# Mutating a minibinder against a bacterial DUF4265 protein

The starting design was an 88-residue minibinder that, as modelled, laid several β-strands and its C-terminal tail against a bacterial DUF4265 domain-containing protein. All structures and effects on binding described here were computed, not measured.

Target sequence: MKKSVEVKLPVRIGPGQRPLTEILTADELEDNHYRLVFSPGLVESLAAGDEFAINAAEPSGFKVTRRGGNFCIWFFFPKQGMNYSAEAQRLVHEVASIGGRMDGGGETTLVFTVPAASGFDRIADFFDDAVLRIADSAWSFSNAYEPTSGAPLDWWQTWAT

Starting binder sequence: EESAEEELEEAVEEVVEELESSSSSSEDEVEALLVIVEDDDGGVLVAIVLKNVSGETEAAGFSIEAESVSSSSSGSEIKVIYFPVRSR

Structure prediction before any mutation:
Amino acid sequence: MKKSVEVKLPVRIGPGQRPLTEILTADELEDNHYRLVFSPGLVESLAAGDEFAINAAEPSGFKVTRRGGNFCIWFFFPKQGMNYSAEAQRLVHEVASIGGRMDGGGETTLVFTVPAASGFDRIADFFDDAVLRIADSAWSFSNAYEPTSGAPLDWWQTWAT
Amino acid sequence: EESAEEELEEAVEEVVEELESSSSSSEDEVEALLVIVEDDDGGVLVAIVLKNVSGETEAAGFSIEAESVSSSSSGSEIKVIYFPVRSR
């Protein structure tokens, strides 16, 4: 029987700064075995549906034990409040066309969860098109590349169709 | 001749200075500002600057926890998160 809990994972910040953590909602499947409910806004390398264990020996503070098959997308807006614009709300509505949903966000960002089965290139094309329509915006896969090196993690290849 | 990374650092410093000078009436309020700088190659660099984060709170629309501080120093509560923007 799973139990909904809050977990605290470290956020990557610059040297010399005191620690910062993001508080996330997870289902506890068994002792030190979690499944993430919503994609994070600050913690890298993790998306809704991923299973993980907390592991202080890892630089990230966790180790993924099973991928849930979703990409986490961070979408950045140039000005505060643009996440409420008609263009941003159209983006939130349209992400369903690639099987995605919005899991969170703030005044300058939106967090999307998108099934990798929709296709890496198709998802990238969708958000590339969105930044063409929304001036000075940017987007990122938050869980597709190793945070330090930028090397592809390639976990999604088992979901390719 | 200035790299995009240096431009981002300068933009972050300007935001930090504005946050420190403009907080006289809202000193305890958590503040979050996004900084975006275009790269010469057409890419983008992104940072979020946070002020007054302590304990469990919300910043930039996300739930976070930061170490509590007891110092009265005005500049000690600025945090900067740099995002590598990797689309493809």

The binder's fourth strand paired with a target strand, Ser63 and Glu65 making backbone hydrogen bonds to target Ile23 and Thr21. Binder Phe62, Ile64, Ile81 and Phe83 covered a largely hydrophobic surface around target Leu20 and Leu42, while binder Leu34, Ile36 and Val46 gathered around target Phe76. In the tail, Arg86 bonded to the backbone of target Phe141, and Arg88 formed salt bridges with target Asp121, Asp125 and Asp128.

## Step 1: p.Val46Thr

Val46, in the binder's second strand, rested against target Phe76. Its replacement by threonine was computed to be strongly unfavorable, and the starting design was retained.

The variant could not be placed reliably on the target, so its contacts were unknown. Threonine has nearly the shape of valine but exchanges a methyl group for a hydroxyl, which was probably costly to bury beside an aromatic ring.

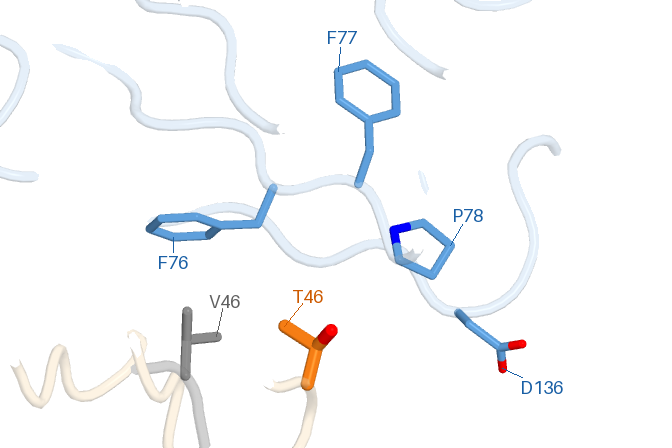
The p.Val46Thr variant laid onto the earlier pose near target Phe76, Phe77, Pro78 and Asp136, with the old side chain in gray, the new in orange and target residues in blue. In every panel, a dashed line is a polar contact in that particular model; the text counts only contacts that most of the models share.

## Step 2: p.Lys79Ile

Lys79, in the binder's fifth strand, lay against target Leu20 and hydrogen-bonded to the backbone of target Arg18. With isoleucine there, the modelled interface improved, and the variant became the best design so far.

Ile79 gave up the hydrogen bond and packed against both residues. Binder Val53 and Glu67 gained backbone hydrogen bonds to target Arg18, and binder Ile81 reached target Ile13, although some contacts elsewhere lapsed. A nonpolar, β-branched residue plausibly suited both the strand and the neighboring leucine.

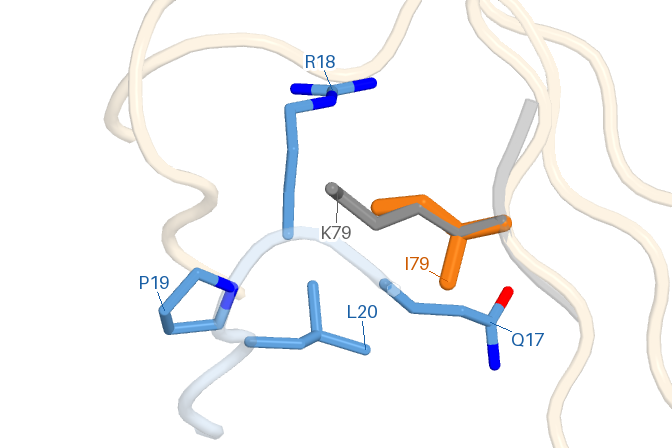
The p.Lys79Ile mutation beside target Gln17, Arg18, Pro19 and Leu20.

## Step 3: p.Ser63Lys and p.Ser87Arg

Two binder serines were replaced together: Ser63, paired through its backbone with target Ile23, and Ser87, in the tail against target Trp139. The variant ranked about level with the best design so far and was not kept.

Lys63 preserved the pairing, packed against Ile23 and formed a salt bridge with target Glu6. Arg87 stayed on Trp139 and added a backbone hydrogen bond to target Tyr145. These polar contacts may have done little more than replace interactions with water.

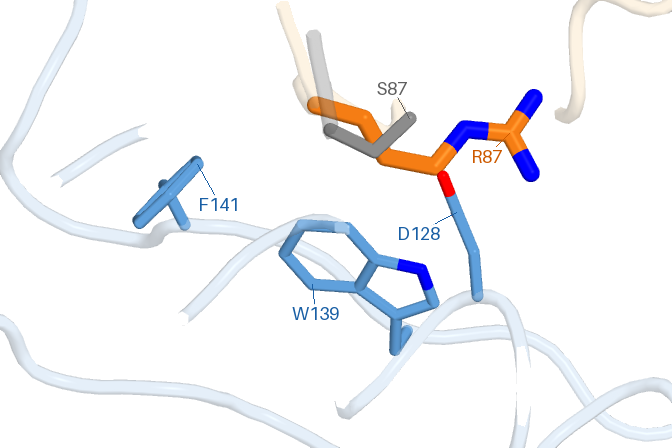
The p.Ser87Arg mutation with target Asp128, Trp139 and Phe141.

## Step 4: p.Ser87Arg

Binder Ser87, next to target Trp139, was now changed to arginine alone. The mutation was predicted to be harmless but of no benefit, and serine remained.

Arg87 again touched Trp139 and bonded to target Tyr145. The result suggested that the previous step had combined two neutral mutations, with no hidden gain offset by a loss.

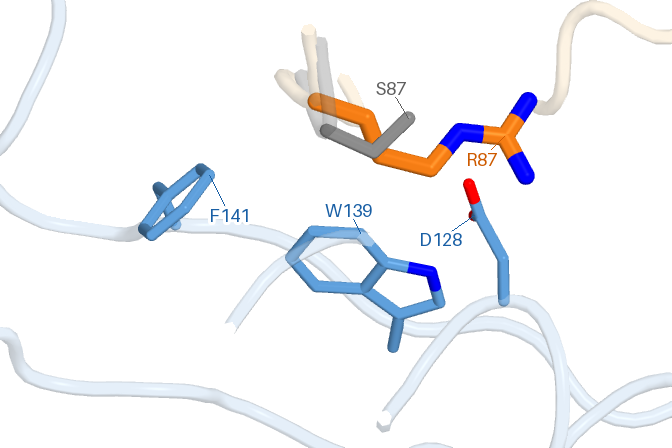
The single mutation p.Ser87Arg near target Asp128, Trp139 and Phe141.

## Step 5: p.Leu33Val

Leu33, in the binder's first strand, leaned on target Gln80. Shortening it to valine was favored by the calculation, and the mutation was carried forward.

Val33 only grazed Gln80, and no new contact appeared to explain the gain. Valine's preference for β-strands may have steadied the binder itself.

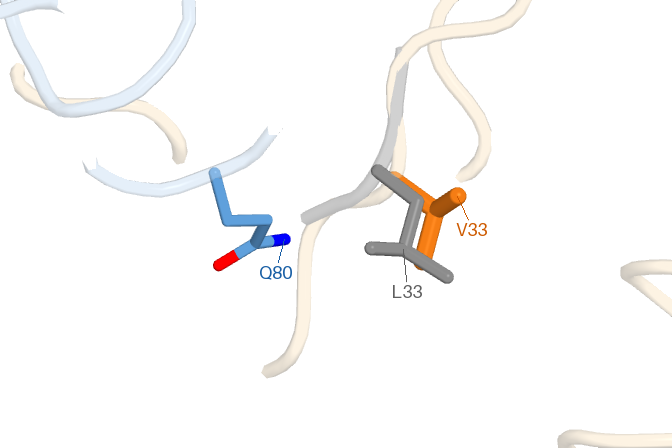
The p.Leu33Val mutation beside target Gln80.

## Step 6: p.Phe62Ile and p.Ile64Leu

In the binder's fourth strand, Phe62 nestled among target Gly41, Leu42, Gly105, Thr109 and Val111, and Ile64 met target Leu20. With isoleucine and leucine in their respective places, the design ranked lower and was set aside.

Both new residues touched target Glu22 and Leu42, but Ile62 fell short of Gly105, Thr109 and Val111. Binder Glu67 also lost its backbone pairing with target Pro19. An underfilled pocket was a likely cause, although neither mutation was tested alone.

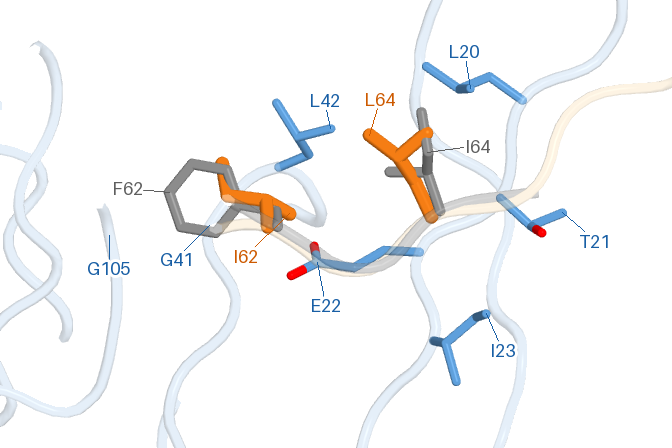
The p.Phe62Ile and p.Ile64Leu mutations with target Leu20 to Ile23, Gly41, Leu42 and Gly105.

## Step 7: p.Ile78Phe and p.Ser87Arg

Ile78, in the binder's fifth strand, just brushed target Gln17. It became phenylalanine, while binder Ser87, on target Trp139, again became arginine. The pair was computed to be favorable, and both entered the best design so far.

Phe78 made only glancing contact with target Gln17 and Arg18, and Arg87 behaved as before. Binder Ser76 and Tyr82 gained backbone hydrogen bonds to target Arg18 and Arg12, respectively, and binder Pro84 met target Pro147. Since arginine alone had been neutral in an earlier background, phenylalanine was the likelier contributor, perhaps by adjusting how its strand lay along the target loop.

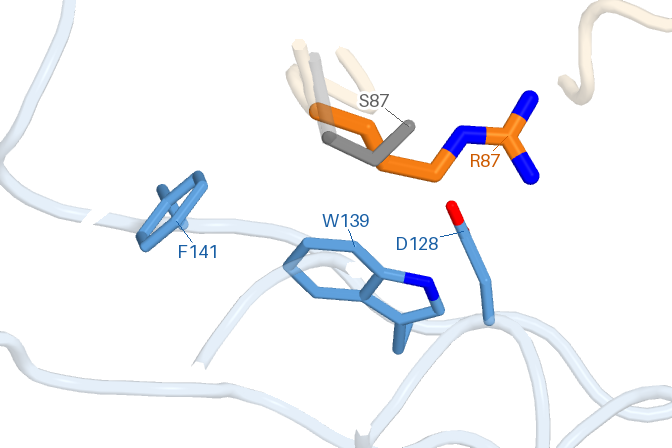
The p.Ser87Arg mutation among target Asp128, Trp139 and Phe141.

## Step 8: p.Leu34Phe and p.Arg86Asn

Leu34, in the binder's first strand, contacted target Phe76 and Thr108. Arg86, in the tail, hydrogen-bonded to target Ser140, Phe141 and Pro147 and lay against Tyr145. When they became phenylalanine and asparagine, the modelled interface deteriorated sharply, and both mutations were discarded.

Phe34 kept the old contacts and added target Thr109. Asn86 lost all those of arginine and bonded only to the backbone of target Trp139, while binder Pro84 and Arg87 also lost packing. The shorter side chain probably loosened the tail, but crowding by Phe34 could not be excluded.

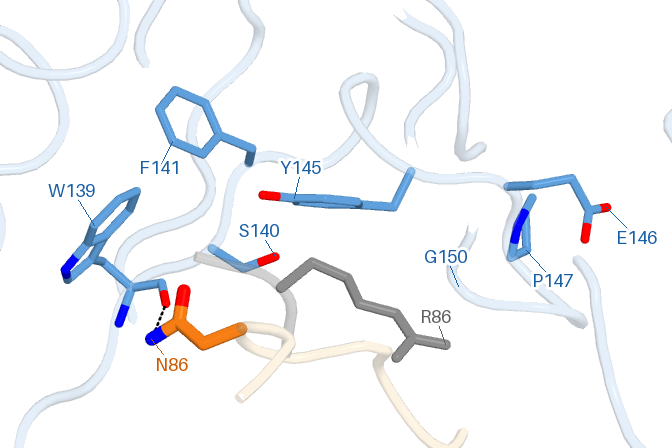
The p.Arg86Asn mutation with target Trp139 to Phe141, Tyr145 to Pro147, and Gly150.

## Step 9: p.Val80Leu and p.Tyr82Asp

Val80 and Tyr82, in the binder's fifth strand, made backbone hydrogen bonds to target Gln17 and Arg12, respectively. Changing them to leucine and aspartate was predicted to be harmful, and neither change was kept.

Leu80 retained its bond, but Asp82 scarcely reached Arg12 and formed no salt bridge despite its opposite charge. Binder Phe83 lost target Leu42, and binder Pro84 lost target Arg12 and Glu44. Both replacements have a lower strand preference than the originals, so either could have unsettled this segment.

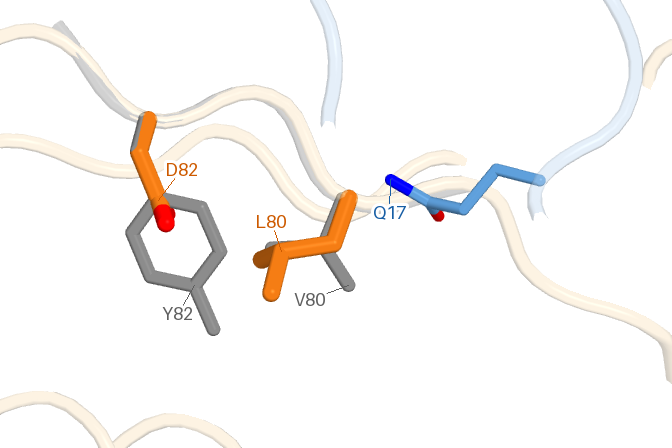
The p.Val80Leu and p.Tyr82Asp mutations with target Gln17.

## Step 10: p.Ala4Leu

Ala4, in the binder's first helix, had no persistent contact with the target. Leucine at this position was computed to be neutral and was not adopted.

Leu4 likewise stayed clear of the target, which probably explained the indifference. Some packing elsewhere lapsed without evident cost.

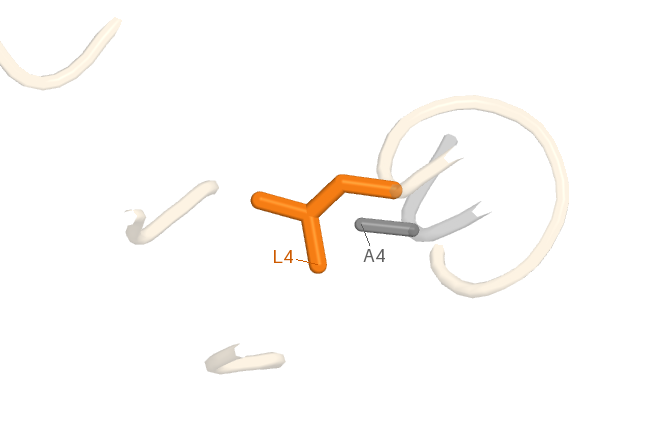
The p.Ala4Leu mutation, with no target residue near enough to be drawn.

## Step 11: p.Ser63Lys

Binder Ser63, the backbone partner of target Ile23, was next changed to lysine alone. The ranking was essentially unchanged, and serine stayed.

The salt bridge to target Glu6 and the packing against Ile23 both reappeared. Presumably the backbone pairing, available to either residue, mattered more than an ion pair that restrained a flexible side chain.

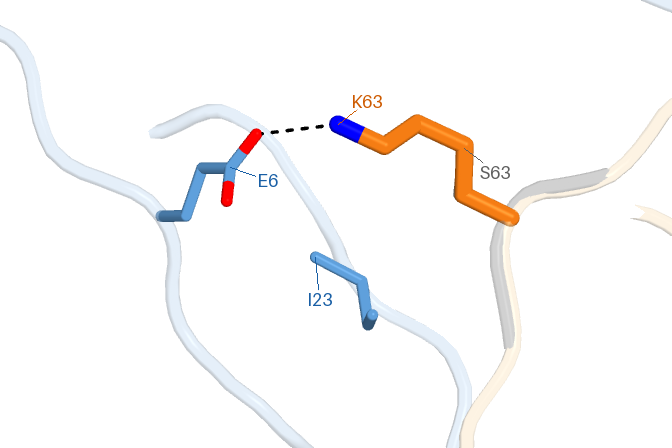
The p.Ser63Lys mutation beside target Glu6 and Ile23.

## Step 12: p.Ser63Lys and p.Arg87Ser

The same mutation opposite target Ile23 was combined with a return to serine at binder Arg87, which had contacted target Trp139 and Tyr145. The calculation neither favored nor disfavored the pair, so the best design so far stood.

Lys63 again bridged to target Glu6, and Ser87 kept Trp139 but lost the bond to Tyr145. Because lysine alone had been neutral, Arg87 appeared dispensable, strengthening the inference that Phe78 supplied the gain in step 7.

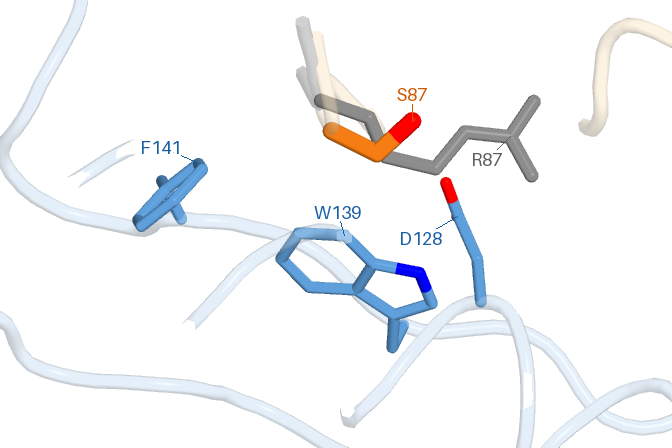
The p.Arg87Ser mutation with target Asp128, Trp139 and Phe141.

## Step 13: p.Ser68Asp

Ser68, in a binder loop, lay just within reach of target Arg18. Aspartate there was predicted to be harmless, though no improvement, and was not retained.

Asp68 remained at the fringe of Arg18 without forming a salt bridge. Proximity of opposite charges was apparently insufficient.

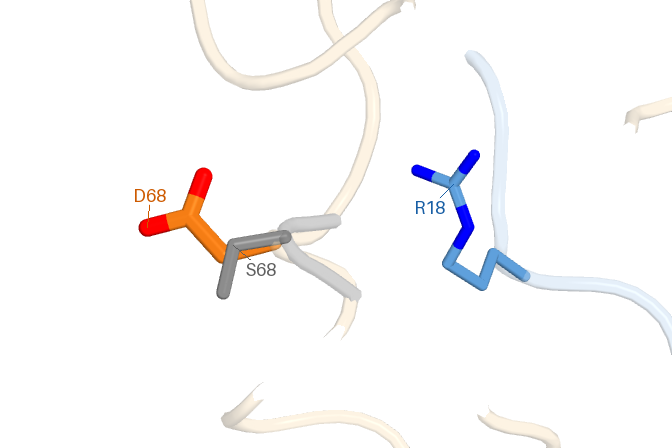
The p.Ser68Asp mutation near target Arg18.

## Step 14: p.Val85Tyr

Val85, in the binder's tail, sat against target Ser140. Enlarging it to tyrosine was disfavored by the calculation, and valine was kept.

Tyr85 hardly met Ser140, and neighboring Arg86 lost its hydrogen bonds to target Ser140 and Pro147. A new backbone bond from binder Arg88 to target Tyr145 did not compensate. The bulky ring probably shifted the tail.

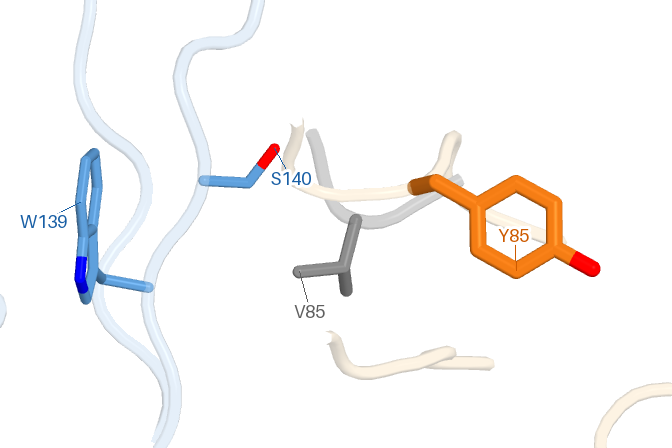
The p.Val85Tyr mutation beside target Trp139 and Ser140.

## Step 15: p.Leu50Val

Leu50, in the binder's second strand, lightly touched target Leu20. The valine variant ranked lower and was dropped.

Val50 had no lasting target contact. Binder Glu67 lost its pairing with target Pro19, and binder Ile81 lost target Val11, suggesting that leucine had supported nearby interface residues. The substitution predicted to help at position 33 thus did not transfer to another strand.

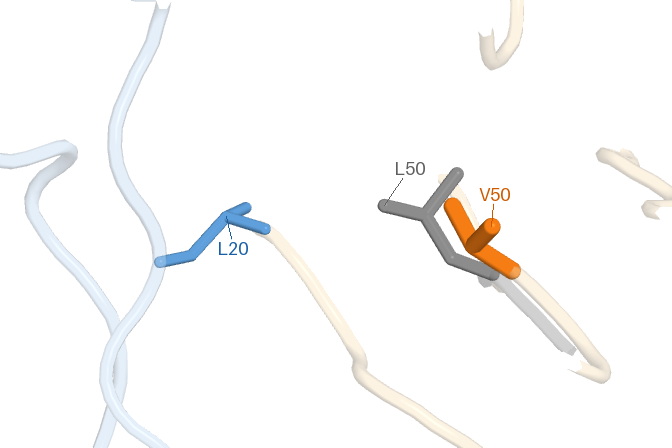
The p.Leu50Val mutation near target Leu20.

## The final design: p.Leu33Val, p.Ile78Phe, p.Lys79Ile and p.Ser87Arg

The best design overall emerged from step 7. It ranked far higher than the starting design, and its interface was predicted with confidence.

Final binder sequence: EESAEEELEEAVEEVVEELESSSSSSEDEVEAVLVIVEDDDGGVLVAIVLKNVSGETEAAGFSIEAESVSSSSSGSEFIVIYFPVRRR

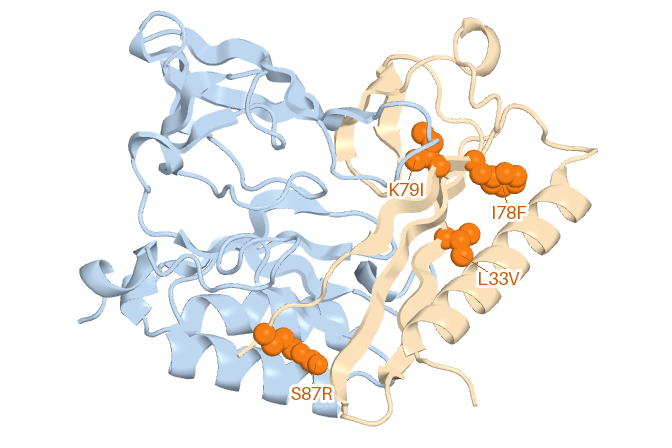
The whole final complex, with the target in pale blue, the binder in pale orange and the side chains that differ from the start as orange spheres.

## What this target wants from a binder

The predictions favored a binder that paired its backbone with target Pro19, Thr21 and Ile23 and covered the nearby hydrophobic surfaces. Binder Leu34, Ile36 and Val46 surrounded target Phe76, with a strong preference for nonpolar valine over threonine at 46. Aromatic Phe62 and Phe83 and aliphatic Ile64, Ile79 and Ile81 covered the region around target Leu20 and Leu42. At the margins, binder Val33, Leu50 and probably Phe78 were preferred despite little direct contact.

In the binder's tail, the favored arrangement had a compact Val85, a long Arg86 reaching target Tyr145 and Pro147, and Arg88 among the target's aspartates, although Arg88 was never varied. The calculations argued against polarity at binder position 46, a bulky ring at 85 and a shorter side chain at 50, as well as the paired changes tried at 62 and 64, 34 and 86, and 80 and 82. Added charges at 63, 68 and 87 brought no predicted gain in binding, even where a new salt bridge formed.